The target is a glycoside-hydrolase family GH114 TIM-barrel domain-containing protein from Fusobacterium nucleatum.

Target sequence: MKKEDLKTKFVSELLPSFNADKLYEAIKDYNDEDINSLDEVKNFLCFLNPENFSDIDEYYQALKNTNYDLLLVEVSYKNAFFTKEQIEDLKIKNNGGKRIVVAYLSIGEAENYRFYWNKKWNKKRPDWIIEESENWEGNYIVKYWSPEWKDIIKEYQKKLDEIEVDGYLLDTVDTYRYFEENYKGTVIN

Starting nanobody binder, numbered sequentially along the chain: QVQLQESGGGLVQAGGSLRLSCAASGRTSSIALMGWFRQAPGKEREFVAAILWIGGLKYDADSVKGRFAISRDNAKNTVYLQMNSLKPEDTAVYYCAANDAMFGNFRPEGFDYWGQGTQVTVSS

All structures and binding changes here are predictions, judged by a computed score rather than measured in a lab.

Problem: How do the binder mutations R107→M and E109→P, both in CDR3, compare with the start?

Solution: The variant is far inferior by the score and is dropped. R107 forms a salt bridge with target D29, while E109 rests against the like-charged target E25. The variant has no reliable pose; losing the bridge or stiffening the loop with proline could be responsible.

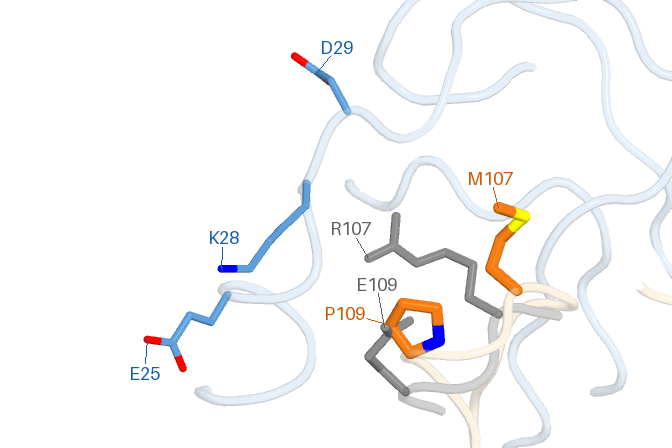
R107→M and E109→P near target E25, K28 and D29, with old side chains gray, new ones orange and target residues blue, as in every close-up. Dashes in these pictures mark polar contacts in a single prediction; the discussion ignores those that don't recur across predictions.

Problem: What does F103→Q in CDR3 do?

Solution: By the score it is inferior, so F103 stays. The ring nestles among target L15, K22, L23, L45 and Y68. Polar glutamine probably suits this largely hydrophobic pocket poorly, and its pose is uncertain.

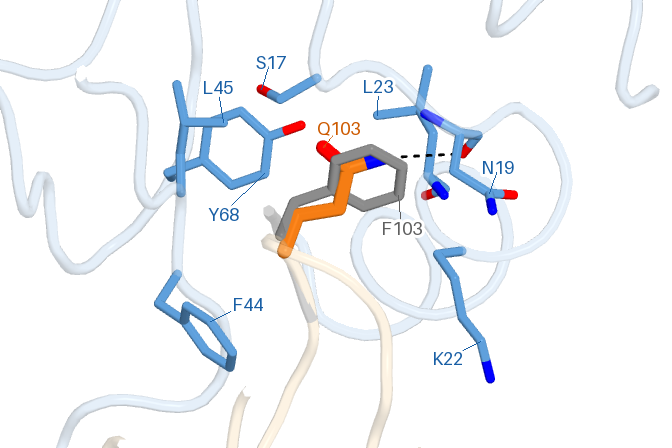
F103→Q with target K22, L23, L45 and Y68.

Problem: How does W53→V in CDR2 fare alongside D100→H in CDR3?

Solution: The pair is inferior and is set aside. W53 has no consistent target contact and D100 only grazes target K22, so the contacts do not explain why the variant cannot be placed confidently.

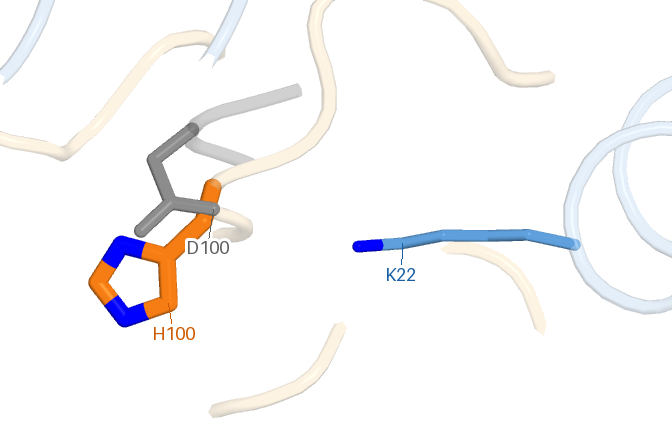
D100→H beside target K22.

Problem: What follows from G55→L in CDR2 with D112→R in CDR3?

Solution: The score rates this variant inferior, and neither mutation is kept. L55 packs against target L72 and L169, where glycine hardly reached the surface, but R112 gives up the salt bridge to target K22. The binder shifts, separating its I54 from target D171 and its F103 from target L15 and K22. Added bulk or reversed charge could be the cause.

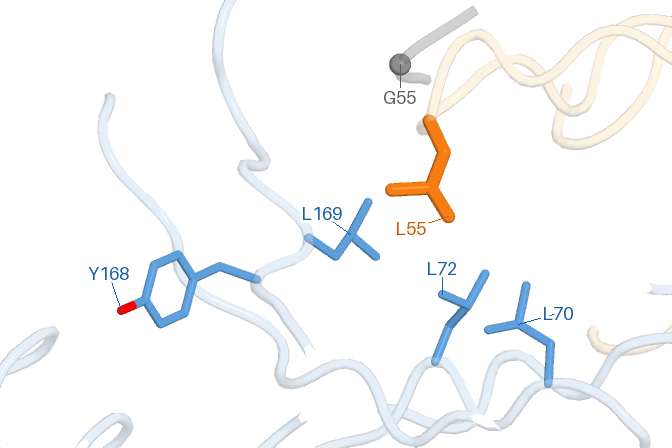
G55→L near target L70, L72 and L169, with the old binder laid onto the new pose.

Problem: How does L57→I in CDR2 compare?

Solution: It is inferior by the score, and leucine remains. L57 lies against target L72 and L169, whereas isoleucine yields no dependable pose. Both are hydrophobic, so branching nearer the backbone may be the difficulty.

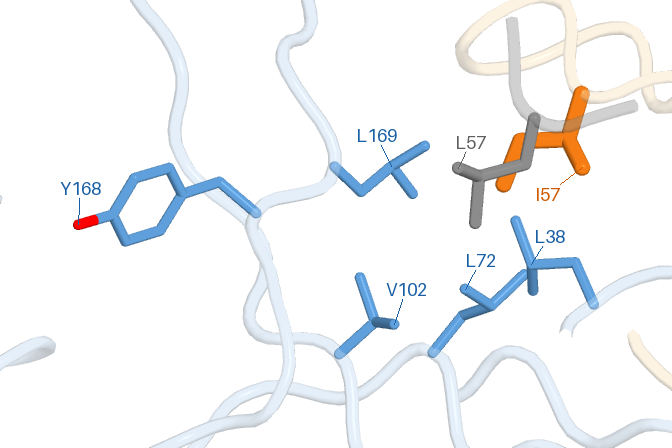
L57→I with target L38, L72 and L169.

Problem: What happens with G104→N and F106→Y in CDR3?

Solution: The result is inferior, leaving the start as the running best. G104 makes a backbone-to-backbone hydrogen bond with target F44, and F106 packs against target K42 and F44. Either added group might crowd this strand, though the variant's placement is too uncertain to tell.

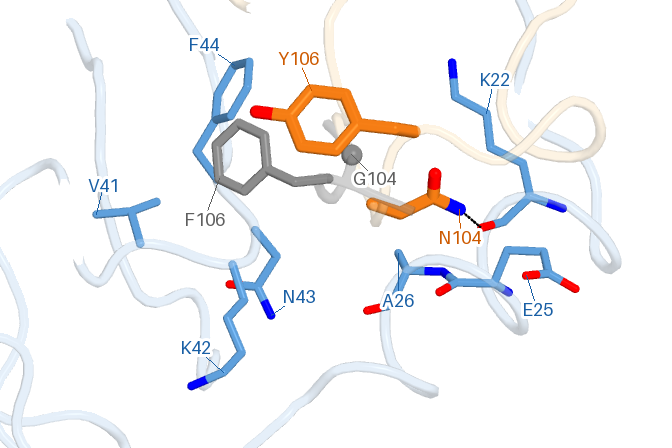
G104→N and F106→Y near target K42, N43 and F44.

Problem: What is the effect of L52→F in CDR2?

Solution: This variant is superior by the score and becomes the running best. Leucine only brushes target L72 and L169; the larger ring reaches target F44 and L72, probably filling spare hydrophobic space. Elsewhere, binder D73 gains a salt bridge to target R177, while binder M102 stops packing against target C46.

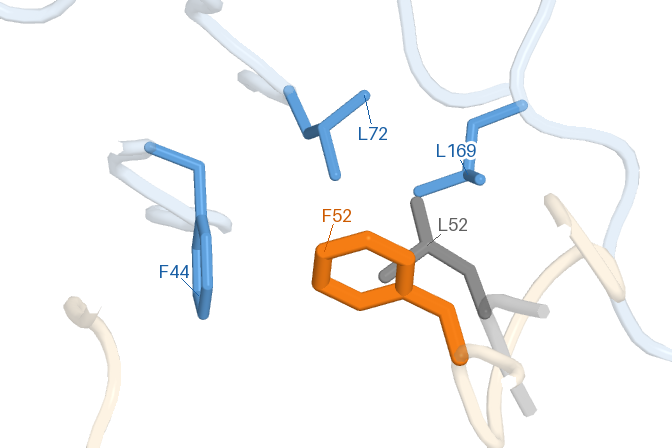
L52→F with target F44, L72 and L169.

Problem: How do W53→R in CDR2 and N99→L in CDR3 compare with the running best?

Solution: Together they are superior, and both carry forward. Position 53 makes no lasting target contact before or after. Position 99 trades a hydrogen bond to target K22 for packing on target F44, while binder I54, A101 and N105 each lose a contact. More hydrophobic cover for F44 is a plausible benefit, but neither mutation is tested alone.

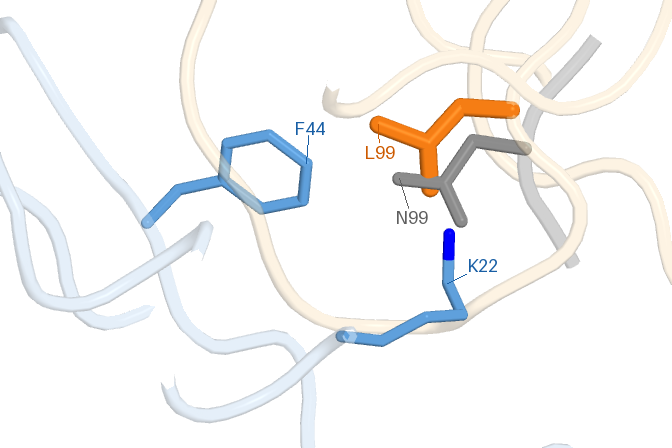
N99→L with target K22 and F44.

Problem: What does D100→L in CDR3 bring?

Solution: The score finds it inferior, so aspartate stays. D100 skims target S17 and K22; leucine holds no contact, although binder F106 gains packing on target F44. A loose attraction between aspartate and lysine may be what is lost.

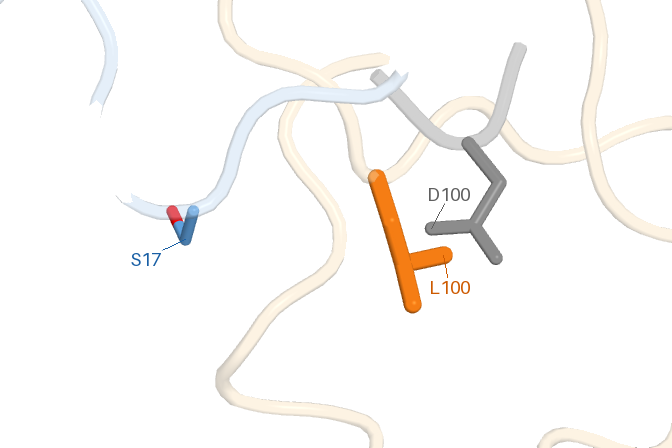
D100→L beside target S17.

Problem: How do M102→F and F106→V in CDR3 fare?

Solution: They are far inferior by the score and are discarded. M102 packs against target L15 and C46 and bonds to the C46 backbone, while F106 lies on target V41 and K42. No trustworthy pose emerges, perhaps because one side chain becomes too rigid or the other too short.

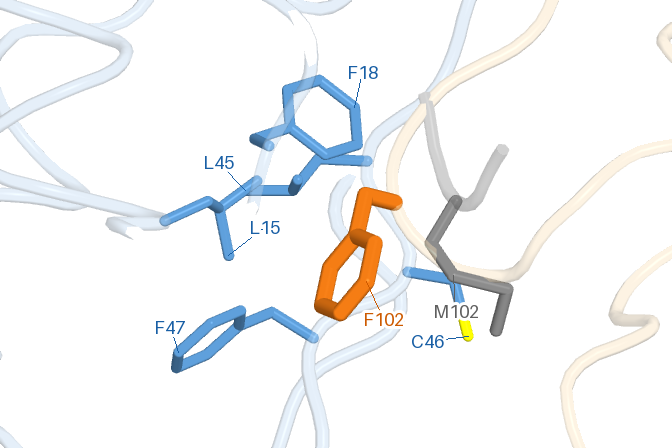
M102→F near target L15, L45 and C46.

Problem: What comes of A101→G in CDR3?

Solution: Glycine is inferior here, and alanine is retained. Faint contacts with target S17 and K22 vanish. Other contacts reshuffle: binder D100 gains a hydrogen bond to target K22, but binder Y59 and F106 leave target L38 and V41. A more flexible loop is one possible explanation.

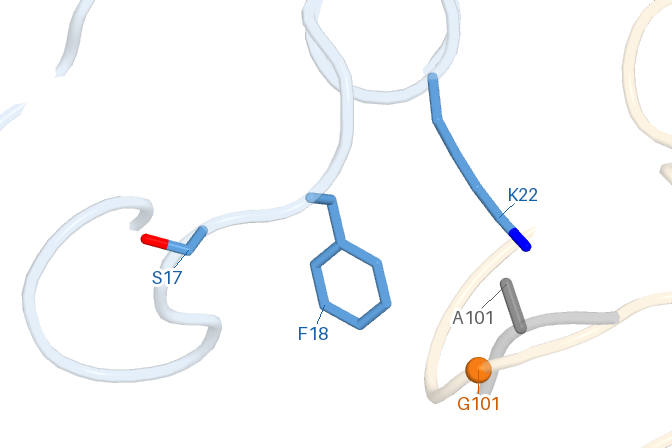
A101→G with target S17, F18 and K22.

Problem: What is the outcome of F103→R with G104→Y in CDR3?

Solution: By the score, the variant is far inferior and goes no further. It puts a charge on the residue that fills the pocket around target L15, L23 and L45, and a large ring on the residue bonded to target F44. Either could account for the unresolved pose.

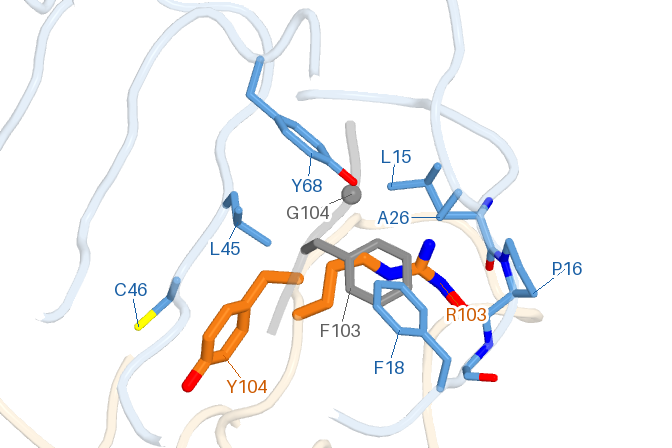
F103→R and G104→Y near target L15, A26, L45 and Y68.

Problem: How does CDR3 respond to G104→D and N105→D?

Solution: The pair is far inferior, so the running best stands. Next to G104's bond with target F44, N105 hydrogen-bonds to the target E25 backbone and packs on target N43. The new contacts are uncertain, but two added negative charges near target E25 and D29 may be repelled.

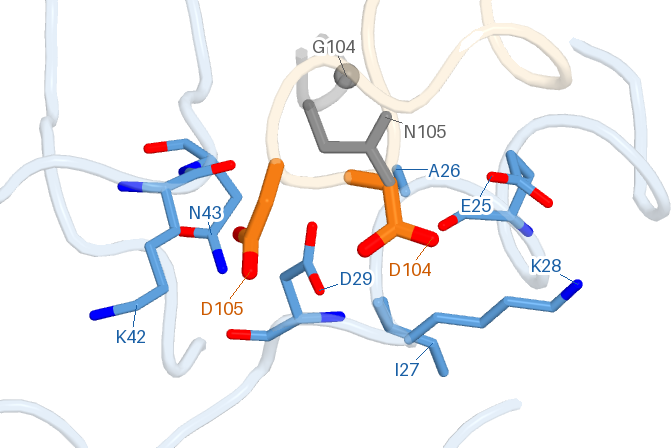
G104→D and N105→D near target E25, D29 and N43, with the variant laid onto the earlier design's pose.

Problem: What about G104→S with R107→Y in CDR3?

Solution: This combination is far inferior by the score and is not adopted. Tyrosine cannot reproduce R107's salt bridge to target D29, and even serine may crowd the backbone bond to target F44. No convincing pose results. Position 104 never changes alone, so a need for glycine remains an inference.

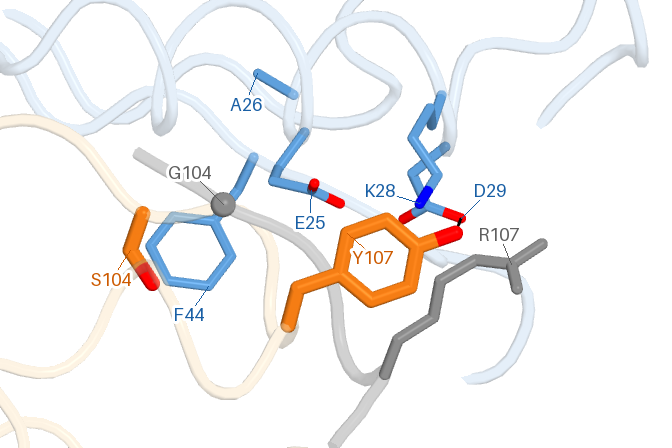
G104→S and R107→Y with target K28, D29 and F44.

Problem: How do L33→F in CDR1 and R107→H in CDR3 compare?

Solution: The score places them far inferior to the running best, which stays. Position 33 packs on target F44 either way. Histidine replaces the salt bridge to target D29 with a hydrogen bond, and binder Y59 loses target L38. The missing charge fits the other results at 107, though the bulkier F33 may contribute.

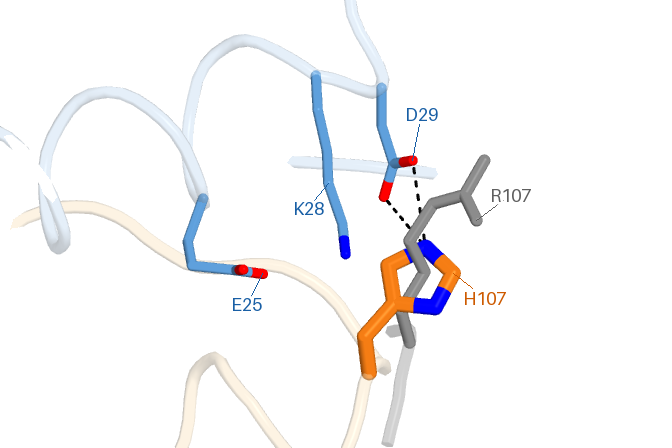
R107→H with target E25, K28 and D29.

Problem: What results from L99→M and G110→N in CDR3?

Solution: The variant is inferior, and both mutations are dropped. Position 99 still packs on target F44, and the backbone at 110 still bonds to target K22. Binder N105 gains target D29 as binder F106 loses target V41, an exchange that does not clearly explain the outcome.

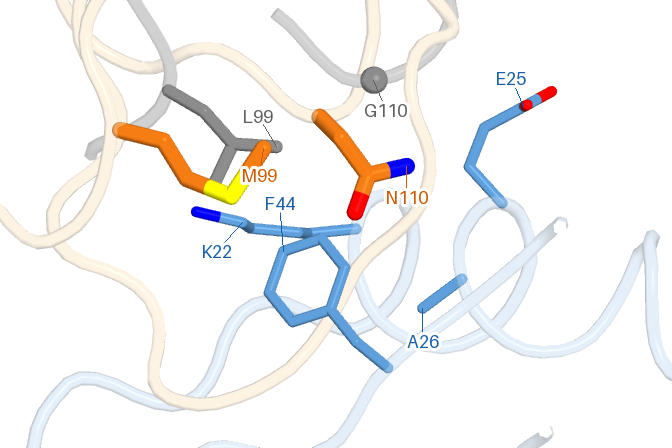
L99→M and G110→N with target K22, E25 and F44.

Problem: How does A32→L in CDR1 fare with G110→A in CDR3?

Solution: By the score this variant is superior, making it the running best. A32 has no regular target contact, but leucine reaches target F44 and C46. A110 preserves the backbone bond to target K22. Binder F106 moves from target V41 to F44, and binder K65 loses its salt bridge to target D39. The extra hydrophobic packing may help, though the mutations' shares cannot be separated.

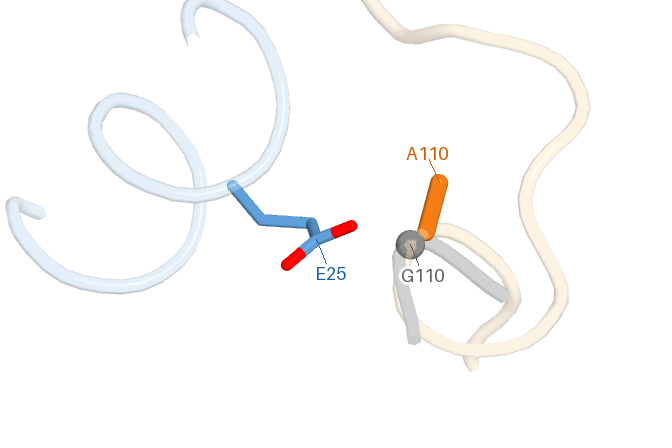
G110→A beside target E25.

Problem: What do F52→M in CDR2 and D100→H in CDR3 do?

Solution: They prove far inferior by the score and are left out. M52 still touches target F44 and L72, while H100 loses the faint contact with target K22. Binder L99 and M102 also pull away from target F44 and L15. Losing either the ring or the negative charge could loosen the fit.

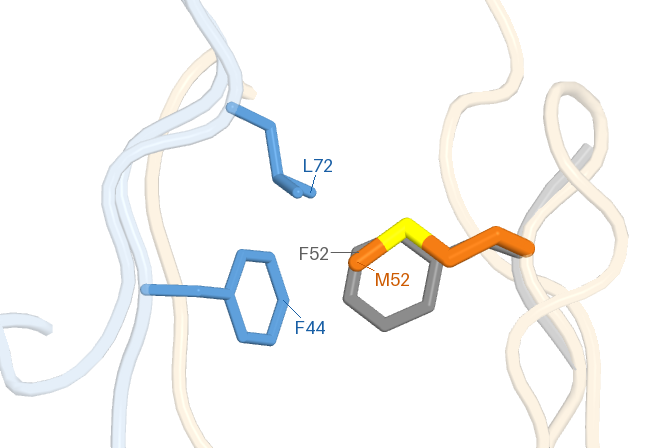
F52→M with target F44 and L72.

The best design overall carries A32→L, L52→F, W53→R, N99→L and G110→A. It is far superior to the start by the score, and its interface is predicted with confidence.

Final sequence: QVQLQESGGGLVQAGGSLRLSCAASGRTSSILLMGWFRQAPGKEREFVAAIFRIGGLKYDADSVKGRFAISRDNAKNTVYLQMNSLKPEDTAVYYCAALDAMFGNFRPEAFDYWGQGTQVTVSS

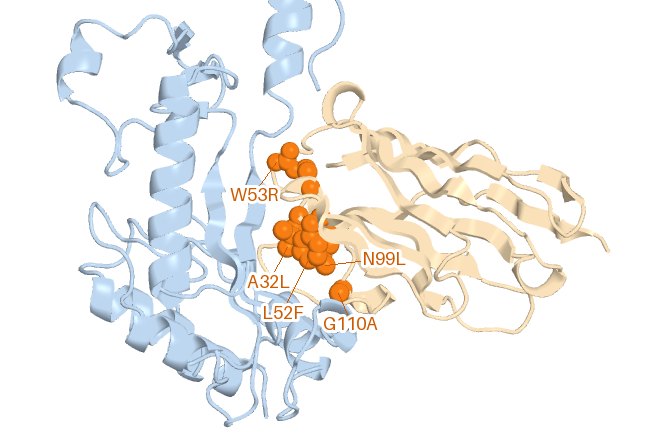
The final complex, with the target pale blue, the binder pale orange and side chains that differ from the start as orange spheres.

The predictions favor a binder that surrounds target F44 with hydrophobic side chains: leucines at 32, 33 and 99 and phenylalanines at 52 and 106. Binder F103 fills the pocket by target L15, L23, L45 and Y68, while binder M102 and G104 pair their backbones with the target strand at C46 and F44. At the edges, the favored charges are complementary, with binder R107 facing target D29 and binder D112 facing target K22. The predictions also favor keeping L57, D100 and A101 in the binder. They disfavor polar or charged residues at 103 and, less certainly because these mutations come in pairs, any side chain at 104, an acid at 105, or loss of the charge at 107 or 112.